User: The target is a DNA polymerase beta domain protein region from Archaea: MEIVLSTAREIDPESEVYIFGSVAEGRSLPSSDIDILIVTEKDAAEILPKLWERGVKTPFEIHVVKKNALEIYRRKTKLIKAEDYLATSKIPLAPS

The starting design is an antibody Fv: VH: QVQLVESGGGVVQPGGSLRLSCAASGFTLSGASMHWVRQVPGKGLEWVAIIMVPGDITYYADSVQGRFTISRDNSKKTLFLRMNSLRAEDTAVYYCAKGLDDLSPFDYWGQGTLVTVSS VL: DIQMTQSPSTLSASVGDRVTITCRASQGISSNLAWYQQKPGKAPKLLIYKASTLQSGVPSRFSGSGSGTEFTLTITSLQPEDFATYYCQQYNSLPTFGQGTKVEIK

This is the structural model for those sequences.
């Protein structure tokens, strides 16, 4: 997750990263894909190869859309900003 | 080479139903946002429906909402438009169209199939 | 809904003329606008997207400009094959088309 966020921001500082699908809706299973929406005016070809080079693969499913499409997806899709998800999900596995 | 071929048009009575098909080749159907656009003969273009990537989220023009359903079968490389409760104003040539990006523009169009709703 | 209004609805022109078609959006659409050409009995053909980007294979006599709410399509030297109907279409949200502009031989 953090690699996706940092890579997107490196290529486009104005980019936004969201989680959607079963993880965002609280119905994820251990085998579930992690659906990620990267919102940028840059082409997917500028971003997806870089993510691949940095090891972003299964279970992550990366989708790249423009800002106008984001506003349409919000109407029917629960989206959680990656920063907000990381902030709430950084509960230690083992609080020593 | 991208090709889109519509079929399933014809003459139907008001209140009837019809299913249009669009055979897609030359690209991965599941990876593209797909649309239906219609045109009353001699009139302008009207957008009808979209099926979006990711998630196959669908949206419809107000004029067809609740009556039409866009869907696709990726294994058959086919886009569908199921039209129920047809009205005279639904008479048009129906095009399937491929989006260049998520919402548009439409870089490839089929040649259209005519739907006539007539008593 | 974003309404698109084209003007003129019809224009008469001669080969070699400079032709300008305008398109207005009811609200800001940034540069999310496309222009299409349609000849009778044929599907529309994409000419320009992102307001000013020429689609591959489209002659350079076609150009687009504008942003926000006002856009223009210009043909700098009209050719016989350019007699057609032209549509603008916004994709800032769910797509909507202008009513079309028919370019006829004078």
């Amino acid at each position: 997750m953090e690699i996706v966020l940092s890579t997107a921001r490196e290529i486009d500082p104005e980019s936004e990263v969201y989680i959607f699908g079963s993880v965002a809706e609280g119905r994820s299973l251990p085998s579930s894909d992690i659906d990620i929406l990267i919102v940028t005016e840059k082409d997917a070809a500028e971003i997806l190869p870089k993510l691949w080079e940095r090891g972003v693969k299964t279970p992550f499913e990366i989708h790249v859309v423009k800002k106008n499409a984001l506003e349409i997806y919000r109407r029917k899709t629960k989206l959680i900003k990656a920063e907000d998800y990381l902030a709430t999900s950084k509960i230690p596995l083992a609080p020593s | 080479q991208v090709q889109l071929v519509e079929s399933g048009g014809g003459v139907v009575q008001p209140g009837g139903s019809l299913r249009l098909s669009c055979a897609a080749s030359g690209f991965t159907l599941s990876g593209a946002s797909m649309h239906w656009v219609r045109q009353v003969p001699g009139k302008g273009l009207e957008w009808v429906a979209i099926i979006m990537v990711p998630g196959d989220i669908t949206y419809y023009a107000d004029s067809v909402q609740g009556r039409f359903t866009i869907s696709r079968d990726n294994s058959k490389k086919t886009l569908f438009l199921r039209m129920n409760s047809l009205r005279a104003e639904d008479t048009a040539v129906y095009y399937c169209a491929k989006g260049l990006d998520d919402l548009s523009p439409f870089d490839y169009w089929g040649q259209g199939t005519l739907v006539t709703v007539s008593s | 809904d974003i309404q698109m209004t084209q003007s003129p609805s019809t224009l008469s022109a001669s080969v070699g003329d400079r032709v300008t078609i305008t398109c207005r959006a009811s609200q800001g659409i940034s540069s999310n606008l496309a222009w299409y050409q349609q000849k009778p009995g044929k599907a529309p053909k994409l000419l320009i997207y992102k307001a000013s980007t020429l689609q591959s294979g489209v002659p350079s006599r076609f150009s687009g400009s504008g942003s926000g709410t006002e856009f223009t399509l210009t043909i700098t030297s009209l050719q016989p094959e350019d007699f057609a109907t032209y549509y603008c279409q916004q994709y800032n949200s769910l797509p909507t088309f202008g009513q079309g502009t028919k370019v006829e031989i004078k």

How does it sit on the target?

Expert: Every structure and outcome described here is computed, with nothing measured. Numbering runs sequentially along each chain, and antibody residues are marked heavy or light.

In CDR-H2, heavy P54 nestles against target F20, L37, H63 and Y73, while heavy M52, I57 and Y59 cover a helix bearing target I72, Y73, R75 and K76. In CDR-H3, heavy D101 forms a salt bridge with target K66, and heavy L103 rests on target N68, A69 and I72. Light Y91 makes a backbone hydrogen bond to target N68, light L94 touches target I72, and light K50 pairs with target E41.

User: What does heavy T58I do?

Expert: Predicted binding is essentially unchanged, so the start remains the baseline. This position hydrogen-bonds to target K76 through its backbone, which isoleucine does just as threonine does.

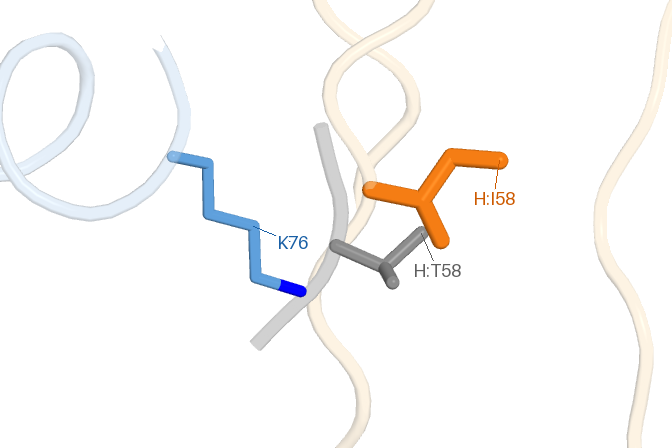
Heavy T58I beside target K76, with the old side chain gray, the new one orange and target residues blue. Throughout, dashed lines are the polar contacts of just the one model drawn; the description keeps to bonds found in a majority of the models.

User: And heavy P54N with light Y91K?

Expert: The pair brings a large predicted loss. The variant has no reliable placement, so its contacts are unknown. Polar asparagine may suit the greasy patch around target F20 poorly, or lysine may disturb the loop that meets target N68, but neither edit is isolated.

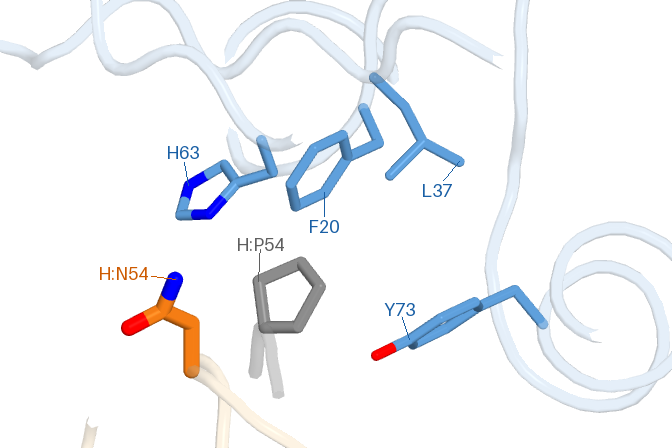
Heavy P54N laid onto the earlier pose, with target F20, L37, H63 and Y73.

User: What about light S93Y?

Expert: It is strongly disfavored by the calculation. Serine only grazes target I72 and R75, and with tyrosine the antibody cannot be placed confidently. The ring may be too bulky for this edge of the interface.

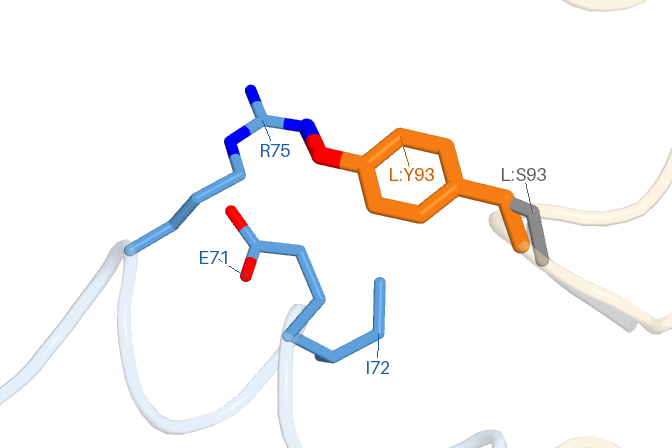
Light S93Y near target E71, I72 and R75.

User: How do heavy M52L and heavy P54M fare together?

Expert: Predicted binding is improved, and both edits enter the baseline. Heavy L52 keeps the contact with target Y73, though not with I72 in this structure. Heavy M54 meets the same target residues as proline and keeps the backbone hydrogen bond to Y73. A better hydrophobic fit is plausible, but the credit cannot be divided.

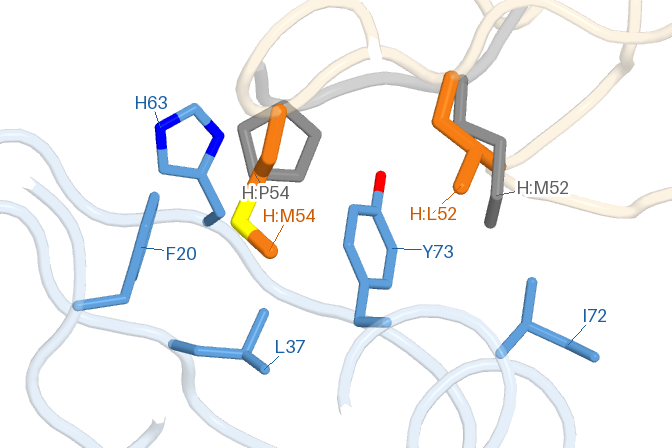
Heavy M52L and P54M with target F20, L37, H63, I72 and Y73.

User: What happens with heavy D102Y and light N32Y?

Expert: This variant is far less likely to bind, by the model. In the baseline, heavy D102 touches and hydrogen-bonds to target Y73, while light N32 brushes target N68. No dependable pose emerges with the tyrosines. Crowding or loss of the aspartate's bond could be responsible.

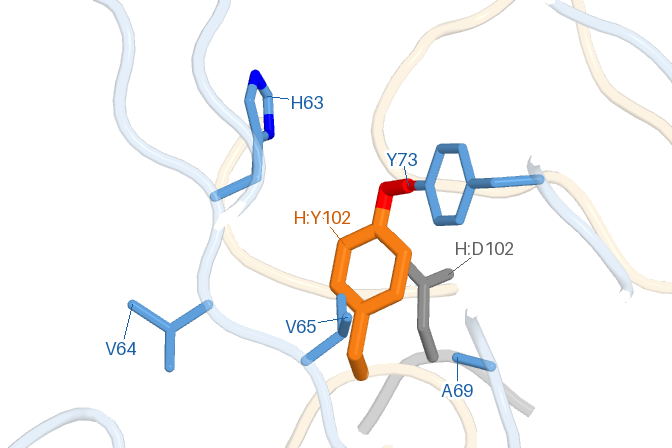
Heavy D102Y with target H63, V64, V65, A69 and Y73.

User: And heavy L103S with light L94R?

Expert: Predicted binding is sharply reduced, and the pose becomes uncertain. Both leucines lie against target I72 in the baseline, with heavy L103 also reaching target N68 and A69. A small polar residue and a charged one probably cover this helix poorly, though their effects cannot be separated.

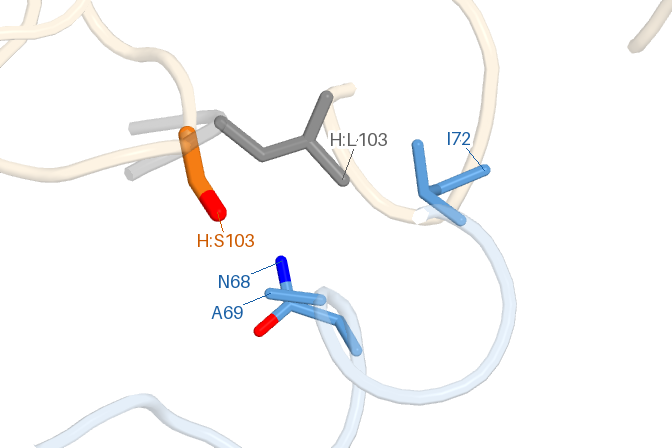
Heavy L103S laid onto the earlier pose, with target N68, A69 and I72.

User: What about light L94M?

Expert: It gives a predicted loss. Methionine touches target I72 as leucine does, so the contacts do not explain the difference.

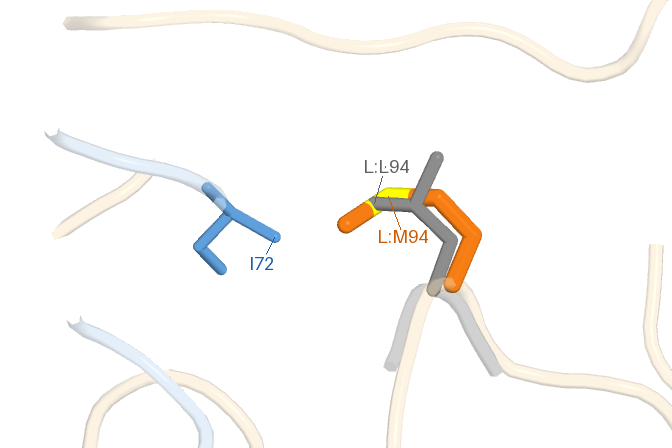
Light L94M beside target I72.

User: What does heavy M54I do?

Expert: The edit is predicted to be advantageous and joins the baseline. Isoleucine gives up target L37 but keeps F20, H63 and Y73, along with the backbone hydrogen bond. Its compact, less flexible side chain may settle on this patch more easily, so fit seems to matter more than reach.

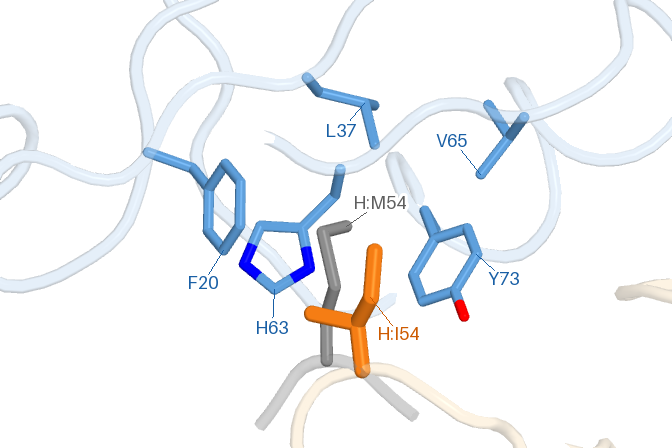
Heavy M54I with target F20, L37, H63, V65 and Y73.

User: How about heavy L52V with heavy Y59T?

Expert: Together they are predicted to be very damaging. Valine still contacts target I72 and Y73. Threonine, however, only skims target I72, whereas tyrosine hydrogen-bonds to that residue's backbone and lies along I72, R75 and K76. Heavy I54 also loses its bond to target Y73. The missing ring is a likely cause, but valine may contribute.

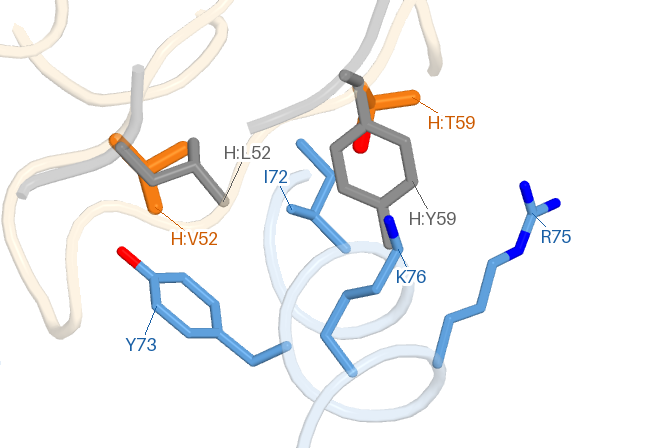
Heavy L52V and Y59T with target I72, Y73, R75 and K76.

User: And heavy L52I?

Expert: Predicted binding is reduced. Both isomers touch target I72 and Y73, but the backbone bond from heavy I54 to target Y73 disappears. Branching closer to the backbone may nudge the loop out of position.

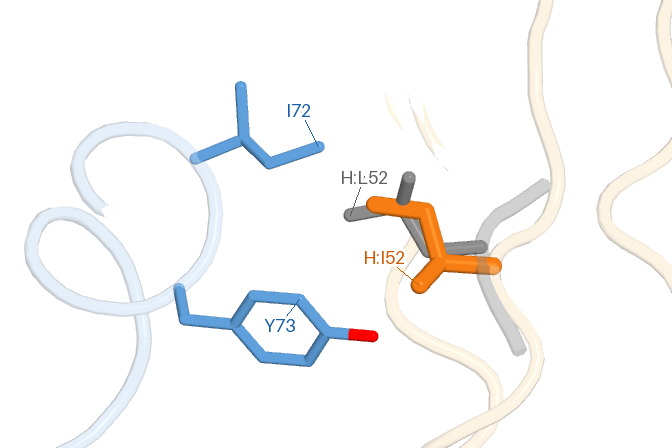
Heavy L52I against target I72 and Y73.

User: What comes of heavy V53F?

Expert: It is predicted to be tolerated, with no clear gain, and is not carried forward. Valine hardly reaches target Y73, while phenylalanine lies on target H63 and V65. Heavy I54 again loses its hydrogen bond, so the two effects may cancel.

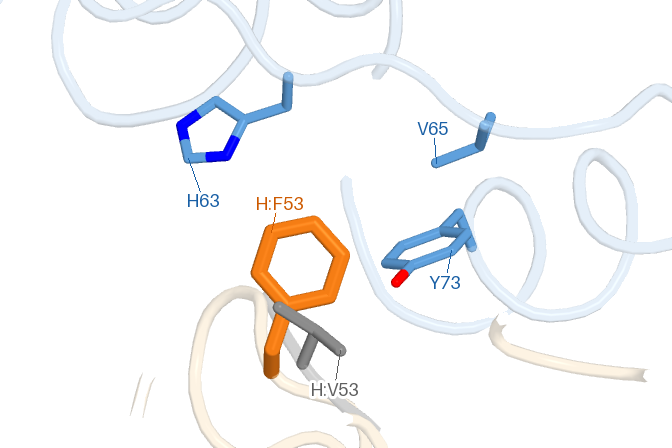
Heavy V53F with target H63, V65 and Y73.

User: What about heavy P105G?

Expert: This is a predicted gain, and the variant becomes the baseline. Neither residue makes lasting contact with the target, but nearby heavy D102 now rests against target V65. The effect is probably indirect: glycine allows backbone angles that proline forbids, which may let CDR-H3 settle better.

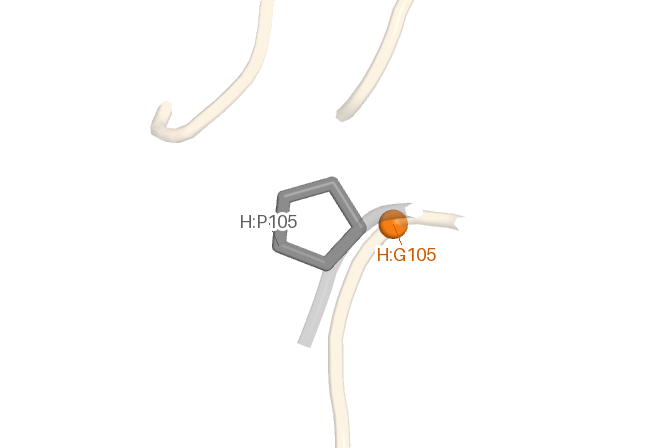
Heavy P105G, with no target residue close enough to be drawn.

User: How does heavy L52F fare?

Expert: The calculation strongly disfavors it. Phenylalanine keeps leucine's contacts with target I72 and Y73. Elsewhere, light L94 regains target I72 and heavy D102 loses target V65. The larger ring may shift neighboring loops, though these modest changes do not explain so large a loss.

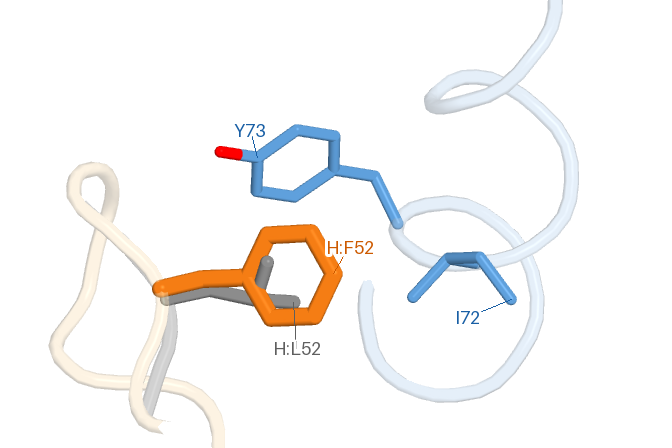
Heavy L52F against target I72 and Y73.

User: And heavy I54R?

Expert: By the model, this variant is less likely to bind. Arginine keeps isoleucine's partners and backbone bond, and target H63 gains a contact with heavy V53 and a hydrogen bond with heavy D102. However, heavy Y59 loses target R75 and heavy D102 loses target V65. A long, charged side chain may be costly on this largely nonpolar patch.

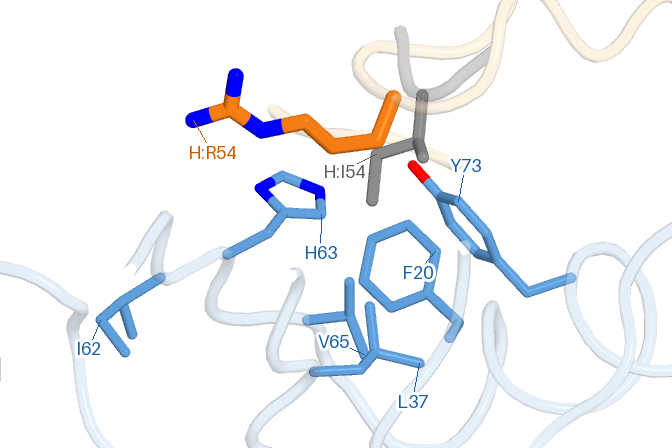
Heavy I54R with target F20, L37, I62, H63, V65 and Y73.

User: What does heavy I54P do?

Expert: Restoring proline reduces predicted binding. It still meets target F20, H63 and Y73, but without the backbone hydrogen bond. Other contacts shift both ways: heavy I57 gains target T77, for example, while heavy D102 loses target V65 and light N32 loses target N68. The starting proline does make that bond, so its effect probably depends on the surrounding loops.

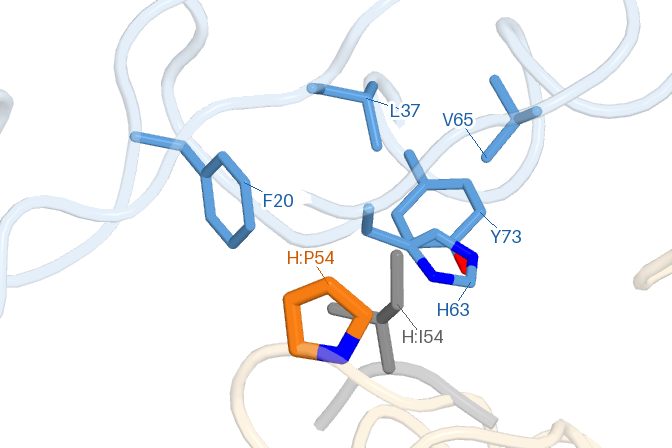
Heavy I54P with target F20, L37, H63, V65 and Y73.

User: How about light N92D?

Expert: Predicted binding is about the same, and the baseline stays. Asparagine and aspartate both sit at the fringe of target N68, where the added charge finds no evident partner.

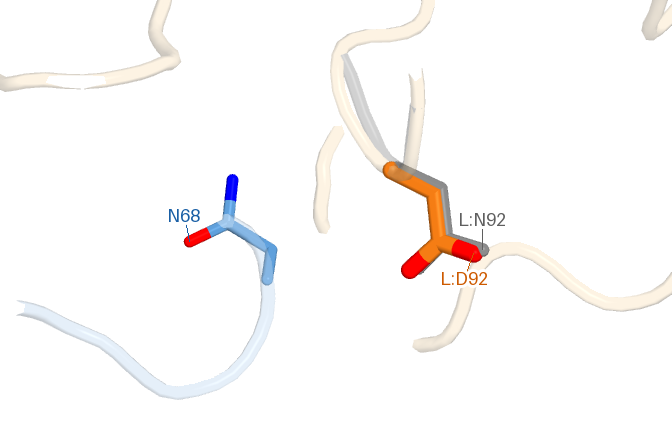
Light N92D near target N68.

User: And heavy Y59V?

Expert: It is predicted to be damaging. Valine only brushes target I72 and K76, losing tyrosine's broad contact and its bond to the helix backbone. Heavy D101 and D102 gain contacts with target K66 and A69 respectively, but heavy I54 loses its hydrogen bond, and contacts with target V65 and N68 drop away. A short side chain apparently cannot bridge the gap to the helix.

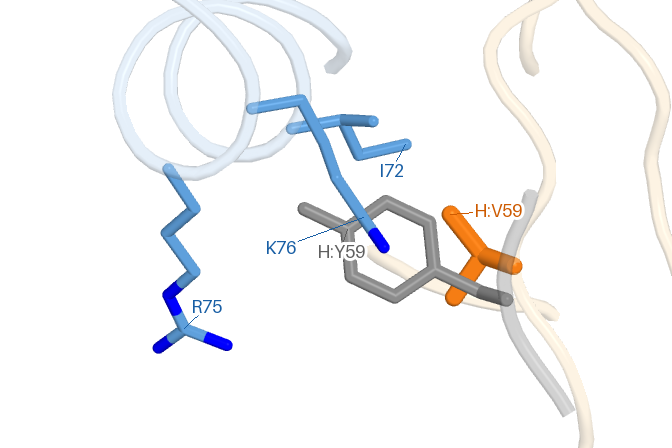
Heavy Y59V with target I72, R75 and K76.

User: Which design comes out best?

Expert: The best carries heavy M52L, P54I and P105G, with the light chain unchanged. Its predicted binding is greatly improved over the start, and its interface is modelled with confidence.

Its sequence is: VH: QVQLVESGGGVVQPGGSLRLSCAASGFTLSGASMHWVRQVPGKGLEWVAIILVIGDITYYADSVQGRFTISRDNSKKTLFLRMNSLRAEDTAVYYCAKGLDDLSGFDYWGQGTLVTVSS VL: DIQMTQSPSTLSASVGDRVTITCRASQGISSNLAWYQQKPGKAPKLLIYKASTLQSGVPSRFSGSGSGTEFTLTITSLQPEDFATYYCQQYNSLPTFGQGTKVEIK

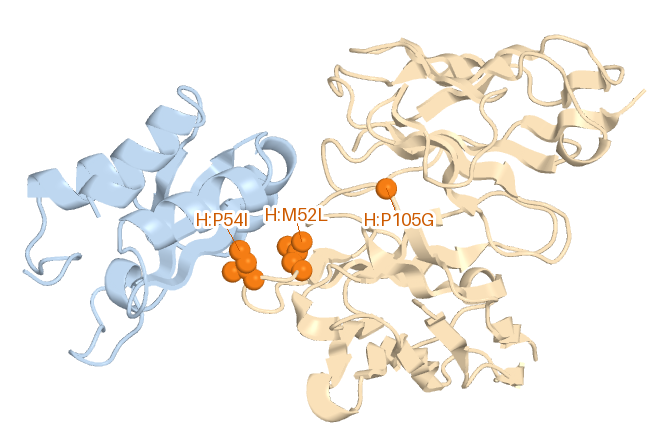
The whole final complex, with the target pale blue, the binder pale orange and side chains that differ from the start as orange spheres.

User: What does this target want from a binder?

Expert: The predictions favor closely fitted hydrophobic cover over target I72 and Y73 and the neighboring patch at F20 and H63. CDR-H2 supplies most of it: leucine at heavy 52, isoleucine at heavy 54, and tyrosine at heavy 59, which both lies along the helix and bonds to its backbone. Heavy I57 and the backbone of heavy T58 hold target K76.

In CDR-H3, the favored design keeps heavy D101 for target K66, heavy D102 for target V65 and Y73, and heavy L103 for target N68 and I72, with glycine at heavy 105 probably easing the loop's shape. Light N32 and Y91 also meet target N68.

The predictions argue against isoleucine or phenylalanine at heavy 52, arginine or proline at heavy 54, a short side chain at heavy 59, tyrosine at light 93 and methionine at light 94. They also disfavor tyrosines at heavy 102 and light 32, and polar replacements for heavy L103 and light L94, though that evidence comes only from paired edits.